Mutating a nanobody against methionine–tRNA ligase

The target was methionine–tRNA ligase, or possibly one domain of it: MNNLQKNLTVSDFFKANINCGTIKKIEDFPEARNPSYKIWVDFGKELGIKQTAAQLTRVYSKNDLLGKQILAVTNFSSKRIAGFKSEFLTLGLDSDEGVVILQPERKVENGTRVY

The starting binder was a nanobody (VHH): QVQLQESGGGLVQAGGSLRLSCAASGSDLDLSKMGWYRQAPGKEREFVATIMWDGSTKYADSVKGRFTISRDNAKNTVYLQMNSLKPEDTAVYYCAVRDLWILSDLPGGAYWGQGTQVTVSS

Computed backbone of the complex, before any changes:
């Protein structure tokens, strides 16, 4: 696969379900090899609460994350991380100070689909 | 969990070449960032090169034009071709892998190899 994908279609873009959710619960994940959180995100009535693991303990405290909205790909098959089921791919960007999570610019309804 | 095994280090004269390899196992790495870092005695570990799952690359300025990173996704292996080696390239070279399925703020990557020594004599 080359560095550029050309001829992207609207159908291709919408194969990924990218949805907004709100972080409702966070726990430490001591079973993980690297410092990690377990997080639970409310993606609204249709998608419900989903869980994932994330290594966000360097830049973010639990209080920083609780209540934040995030953007995630919600339609991959789940993956297990140190025995913990991870049900979505959290979107983020690299930065000089670590990874930053993607958020809507202002609050939107949980489950809102990105276009 | 991901396990990394580096190889290919050694002693070489200035101007020479070496090719480092790092085999990754123990996880599905189809969405991963792999890279090389190095640490000279008495210095902090520094970035050398990274390559994404889609083949896109990034290099430290000090190695641009001399080093080439590549990967073989079928073998889960990343390579560093080092040409025109200089004594200042002397360091332990570490392979690192970041599984992008796990959003991570850890420096360099989530998993590290044990390192392979590269020594460039003048």
């Amino acid at each position: 696969m080359n560095n550029l994908q050309k001829n992207l279609t609207v159908s291709d873009f919408f194969k990924a379900n990218i949805n907004c959710g709100t972080i409702k619960k966070i726990e430490d994940f001591p079973e993980a090899r690297n410092p990690s959180y377990k997080i639970w995100v409310d993606f609204g009535k249709e998608l419900g609460i989903k869980q994932t693991a994330a290594q966000l303990t360097r830049v973010y405290s639990k209080n920083d994350l609780l209540g934040k909205q995030i953007l995630a790909v919600t339609n991959f098959s789940s993956k297990r991380i140190a025995g913990f089921k991870s049900e979505f791919l959290t979107l983020g960007l690299d930065s000089d100070e670590g990874v930053v999570i993607l958020q809507p610019e202002r609050k939107v309804e949980n489950g809102t689909r990105v276009y | 969990q991901v396990q990394l095994q580096e190889s290919g280090g050694g002693l070489v004269q200035a101007g020479g070449s070496l090719r480092l390899s790092c085999a990754a196992s123990g996880s599905d790495l189809d969405l991963s960032k792999m890279g090389w870092y190095r640490q000279a005695p008495g210095k902090e570990r520094e970035f050398v090169a990274t390559i994404m799952w889609d083949g896109s690359t990034k290099y430290a300025d000090s190695v641009k034009g001399r080093f080439t990173i590549s990967r073989d996704n079928a073998k889960n292996t990343v390579y560093l071709q080092m040409n025109s080696l200089k004594p200042e390239d002397t360091a332990v070279y570490y392979c690192a892998v970041r599984d992008l399925w796990i959003l991570s703020d850890l420096p360099g990557g989530a998993y590290w190899g044990q390192g392979t020594q590269v020594t460039v004599s003048s």

The site combined hydrophobic and charged residues. The target's Phe76 and Leu89 met Trp101 in the binder's CDR3 loop, its Gln55 offered hydrogen bonds, and its Lys79, Arg58 and Asp94 supplied charges. Numbering is sequential along each chain, with no antibody scheme. All structures here were predicted, and every outcome came from scoring those interfaces rather than from measurement. Each mutant was made from the best design so far, the baseline, and compared with it.

The first mutant had glycine in place of Leu103, a CDR3 residue that lay against the target's Leu56, Thr90, Gly92 and Val99 and made a backbone hydrogen bond with Gln55. It ranked lower, and the model could not place it with confidence. Removing the side chain probably emptied a hydrophobic contact and loosened the loop.

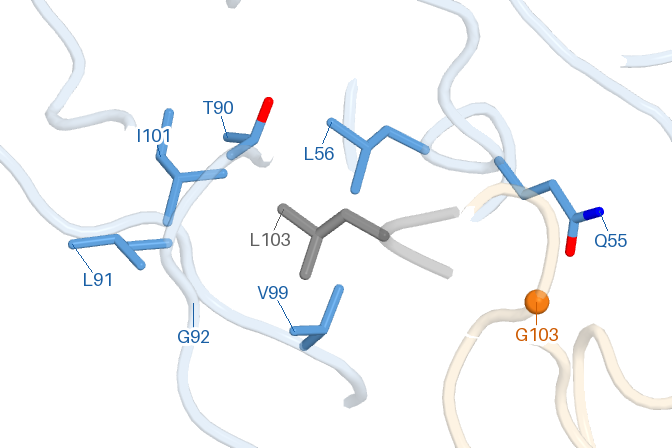
Glycine in place of Leu103, laid onto the earlier pose near target Gln55, Leu56, Thr90 and Val99, with the old side chain gray, the new one orange and the target blue. Throughout, dashed lines are the polar contacts of just the one model drawn; the text counts only contacts that most of the models share.

Next came aspartate in place of Ser32, which had no steady target contact in CDR1, together with threonine in place of Ile102, which touched the target's Ala54, Gln55 and Ile81 from CDR3. Predicted binding improved, and this became the baseline. Asp32 made no lasting contact, while Thr102 took up a backbone hydrogen bond with target Gln55 as the binder's Leu103 and Asp105 lost theirs. The binder's Asp28 and Asp30 gained contacts with target Lys79, the latter a salt bridge, and Leu100 replaced Leu31 against target Leu89. The loops seem to have resettled, though neither mutation could be credited alone.

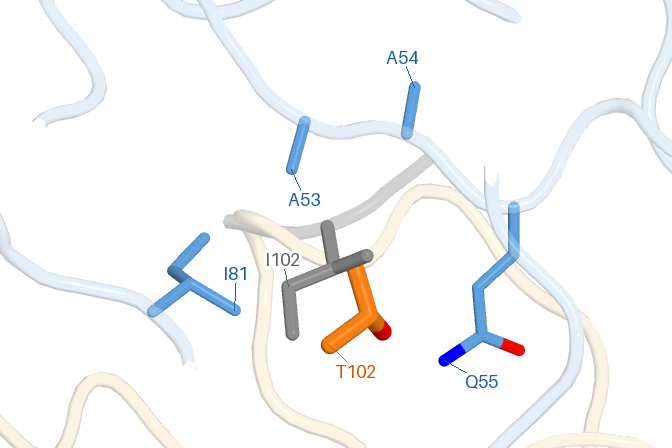
Threonine in place of Ile102, beside target Ala54, Gln55 and Ile81.

Another pair put glycine in place of Asp28 and asparagine in place of Asp99. Both had engaged the target's Lys79, Asp28 by packing and a backbone hydrogen bond, Asp99 by a salt bridge. The mutant was inferior by the score and was dropped. Neither replacement held on to the target, although Thr102 gained a hydrogen bond to target Gln55. Less negative charge around the lysine was a plausible cause.

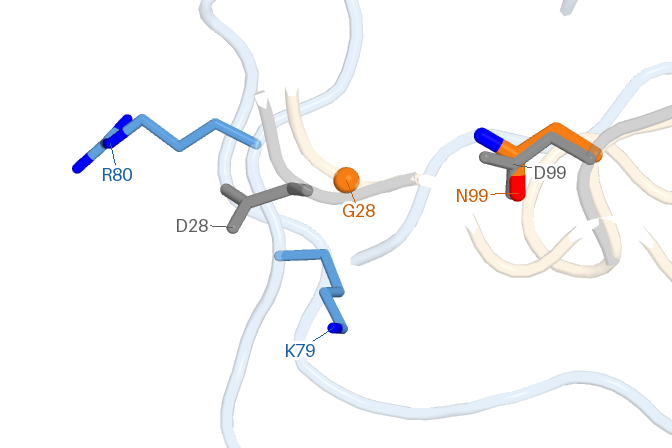
Glycine in place of Asp28 and asparagine in place of Asp99, near target Lys79 and Arg80.

Histidine was then tried in place of Ser104, which rested on the target's Gln55 in the middle of CDR3. By the model, this mutant was less likely to bind, and the baseline stayed. No reliable pose emerged, perhaps because the ring needed more room than this spot allowed.

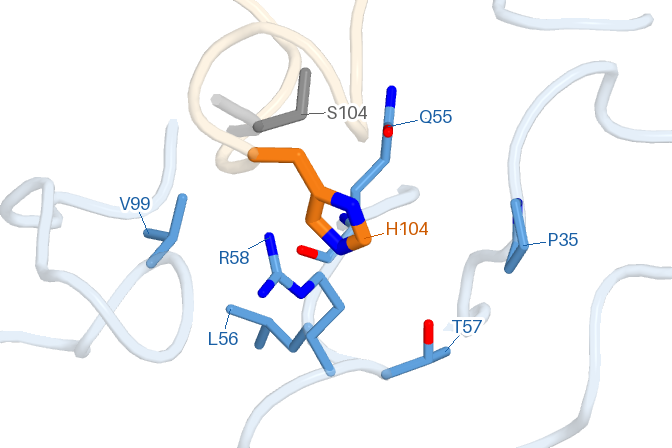
Histidine in place of Ser104, among target Gln55, Leu56, Arg58 and Val99.

Farther along CDR3, asparagine went in place of Gly108, which only grazed the target's Asn34. The mutant ranked higher and was carried forward. Asn108 lay against target Arg58, and the neighboring Gly109 gained a backbone hydrogen bond to target Gln55. The side chain probably added contact while steadying a flexible stretch.

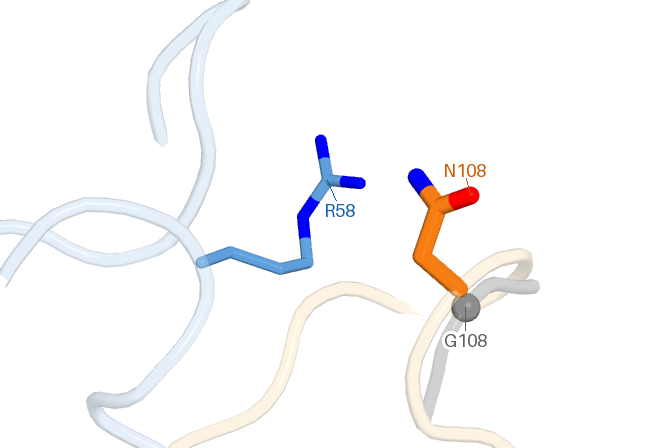
Asparagine in place of Gly108, beside target Arg58.

The following mutant had tryptophan in place of Arg98, whose side chain formed a salt bridge with the target's Asp94 from the base of CDR3. It was expected to be a much weaker binder and was set aside. Trp98 found no steady partner, and the binder's Asp28, Leu103 and Ser104 also lost packing contacts. A bulky neutral ring could not replace the charge pair and may have disturbed the loop.

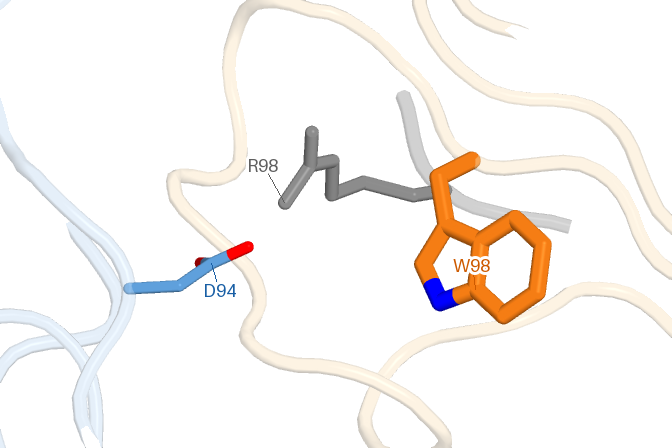
Tryptophan in place of Arg98, near target Asp94.

The target's Asp94 also formed a salt bridge with CDR1, and the next mutation put proline in place of that partner, Lys33. Predicted binding was reduced, so the lysine stayed. Pro33 made no stable contact, and the binder's Leu100 came off target Leu89. Either the lost charge or proline's constraint on the backbone could have been responsible.

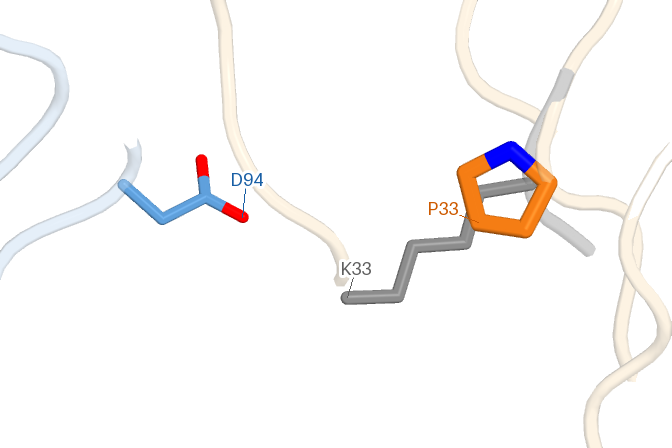
Proline in place of Lys33, near target Asp94.

Serine in place of Asp30 was then combined with asparagine in place of Asp99. Each aspartate had made a salt bridge with the target's Lys79. This mutant ranked far lower and was discarded. Both bridges vanished, as did Asp28's hydrogen bond to that lysine, and the binder's Asp105 and Asn108 lost contacts with target Arg58. The acidic cluster probably helped position the whole binder, although the share of each aspartate was unresolved.

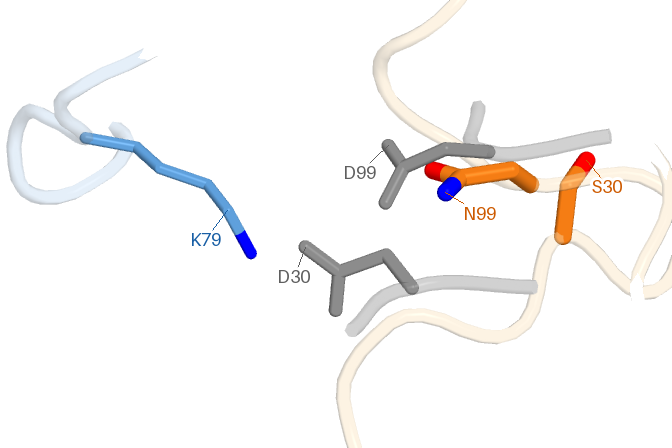
Serine in place of Asp30 and asparagine in place of Asp99, around target Lys79.

In CDR1, glutamate was put in place of Leu29, which only brushed the target's Lys79. The result was inferior by the score, leaving the baseline as it was. Glu29 never settled against the target, so an acid near the lysine was not enough. The contacts did little to explain the decline, though the leucine may have supported its own loop.

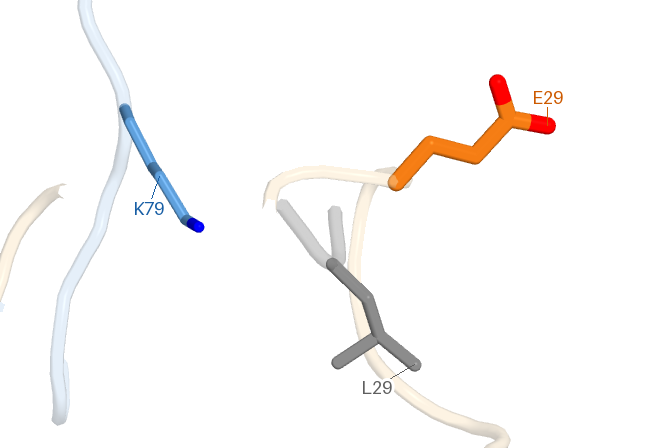
Glutamate in place of Leu29, near target Lys79.

A CDR3 double mutant had proline in place of Thr102 and glycine in place of Asn108. The threonine had packed and hydrogen-bonded with the target's Gln55, and the asparagine had touched its Arg58. Predicted binding was greatly reduced, and neither mutation was kept. Pro102 touched target Gln55 and Ile81, but proline has no backbone NH, and the backbone bond shifted to Leu103. Gly108 lost contact, and the binder's Asp30 lost its salt bridge. Both mutations may have contributed.

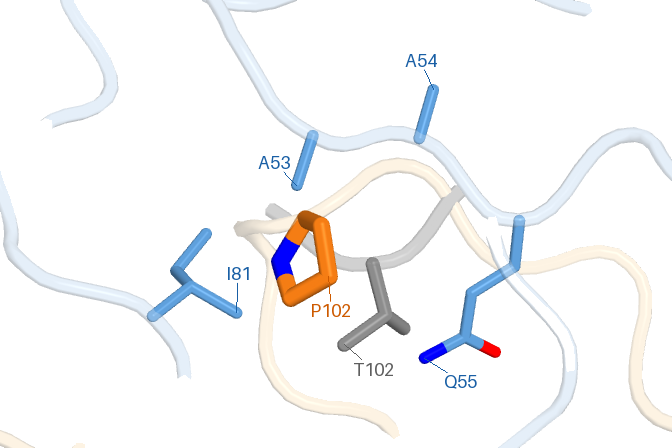
Proline in place of Thr102, beside target Ala54, Gln55 and Ile81.

Alanine was next put in place of Ser104, which still rested on the target's Gln55. This mutant was expected to be a stronger binder and became the baseline. Ala104 only skimmed target Gln55, Asp94 and Val99, while the binder's Asp105 gained contact with target Gly98. Taken with the histidine result, this suggested that a small side chain let the loop sit close and that the hydroxyl was unnecessary.

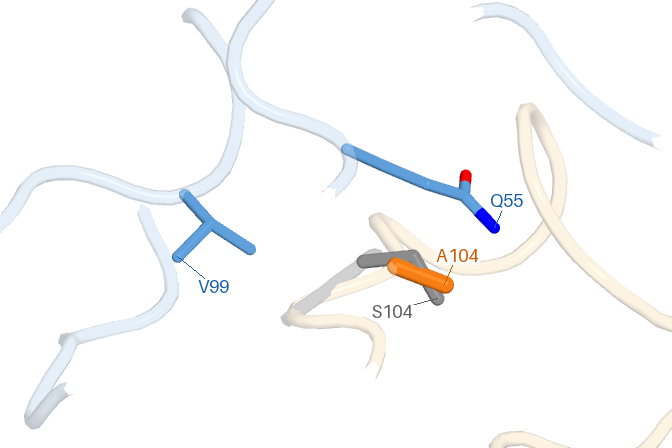
Alanine in place of Ser104, beside target Gln55 and Val99.

Glycine then went in place of both Thr102 and Asn108, which contacted the target's Gln55 and Arg58 respectively. The model judged this mutant much less likely to bind, and it was dropped. Gly102 kept the backbone bond to target Gln55, but Gly108 merely grazed target Asn34, and the binder's Asp105 and Gly109 lost contacts. Two extra glycines probably cost packing and left CDR3 too flexible.

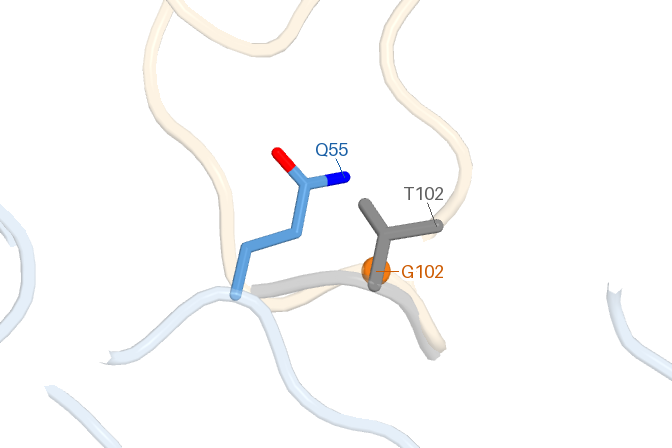
Glycine in place of Thr102, beside target Gln55.

In CDR2, serine was tried in place of Met52, which had no steady contact with the target. Predicted binding was essentially unchanged, and the baseline kept methionine. Ser52 made no contact either, consistent with a position outside the interface.

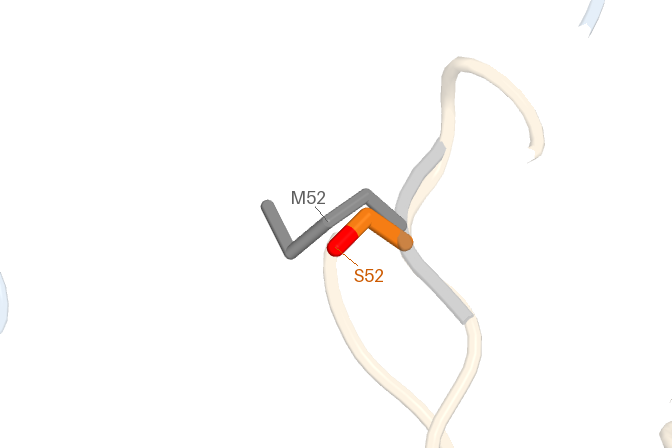
Serine in place of Met52, with no target residue close enough to be drawn.

Back in CDR3, glutamate went in place of Leu100, which lay against the target's Leu89. The mutant was far inferior by the score and was not kept. The model found no convincing pose for it. Pressing a charge against a hydrophobic patch would cost the carboxylate its water without offering a partner, which likely explained the drop.

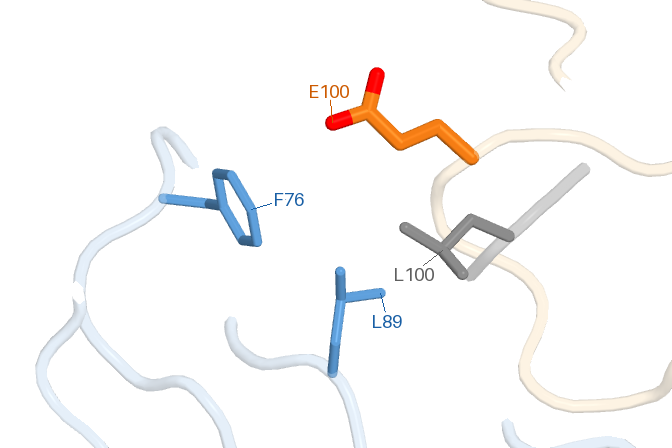
Glutamate in place of Leu100, near target Phe76 and Leu89.

Another mutant had glutamate in place of Asp30, the CDR1 residue in a salt bridge with the target's Lys79. It ranked far lower, so the aspartate stayed. Despite having the same charge, Glu30 made no steady contact, and the binder's Asp105 came away from target Gly98. The bridge seemed to depend on side-chain length as well as charge.

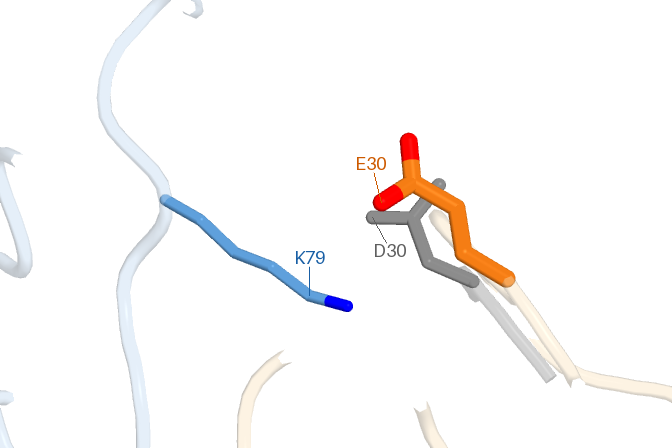
Glutamate in place of Asp30, near target Lys79.

Aspartate was also tried in place of Asn108, which leaned on the target's Arg58. The mutant was expected to be a weaker binder, and the baseline stood. Asp108 did form a salt bridge with that arginine, but the binder's Asp105 lost its own, and Lys33 lost its bridge to target Asp94. The new acid apparently competed for a partner already in use.

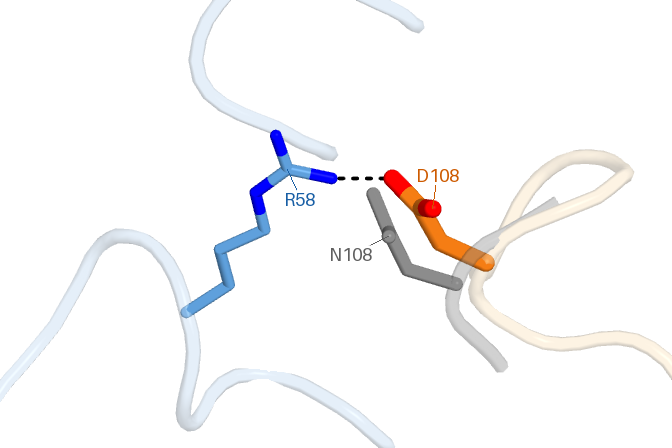
Aspartate in place of Asn108, beside target Arg58.

The best design overall carried aspartate in place of Ser32, threonine in place of Ile102, alanine in place of Ser104 and asparagine in place of Gly108. It ranked far higher than the start, although its predicted interface was only moderately confident.

Its sequence was: QVQLQESGGGLVQAGGSLRLSCAASGSDLDLDKMGWYRQAPGKEREFVATIMWDGSTKYADSVKGRFTISRDNAKNTVYLQMNSLKPEDTAVYYCAVRDLWTLADLPNGAYWGQGTQVTVSS

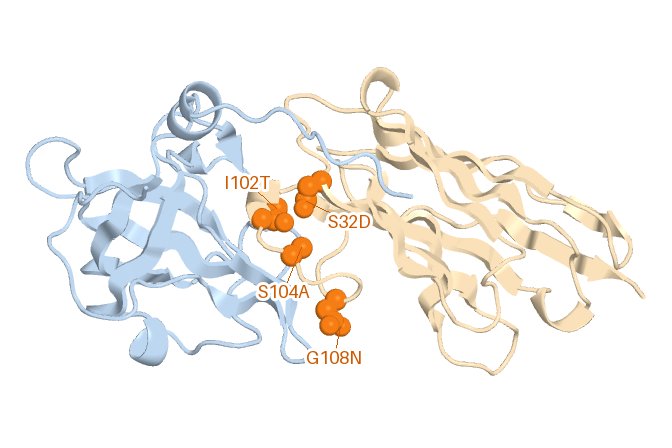
The whole final complex, with the target pale blue, the binder pale orange and side chains that differ from the start as orange spheres.

For this target, the predictions favored a hydrophobic CDR3 center flanked by well-placed charges. The binder's Leu100 and Leu103 covered target Leu89 and the patch of Ala54, Thr90 and Val99, while Trp101, never mutated, lay across target Phe76, Phe88 and Leu89. Target Lys79 was best served by the binder's Asp28, Asp30 and Asp99, and target Asp94 by its Lys33 and Arg98. Along target Gln55 and Arg58, the preferred binder had threonine at 102 (only tested with other mutations), a small alanine at 104, Asp105 as the salt-bridge partner and a neutral asparagine at 108.

The predictions argued against glutamate at binder positions 29, 30 or 100, bulk at 104 and a competing acid at 108. They also disfavored giving up the charges that faced target Lys79 and Asp94, or replacing the contacting side chains of CDR3 with glycine.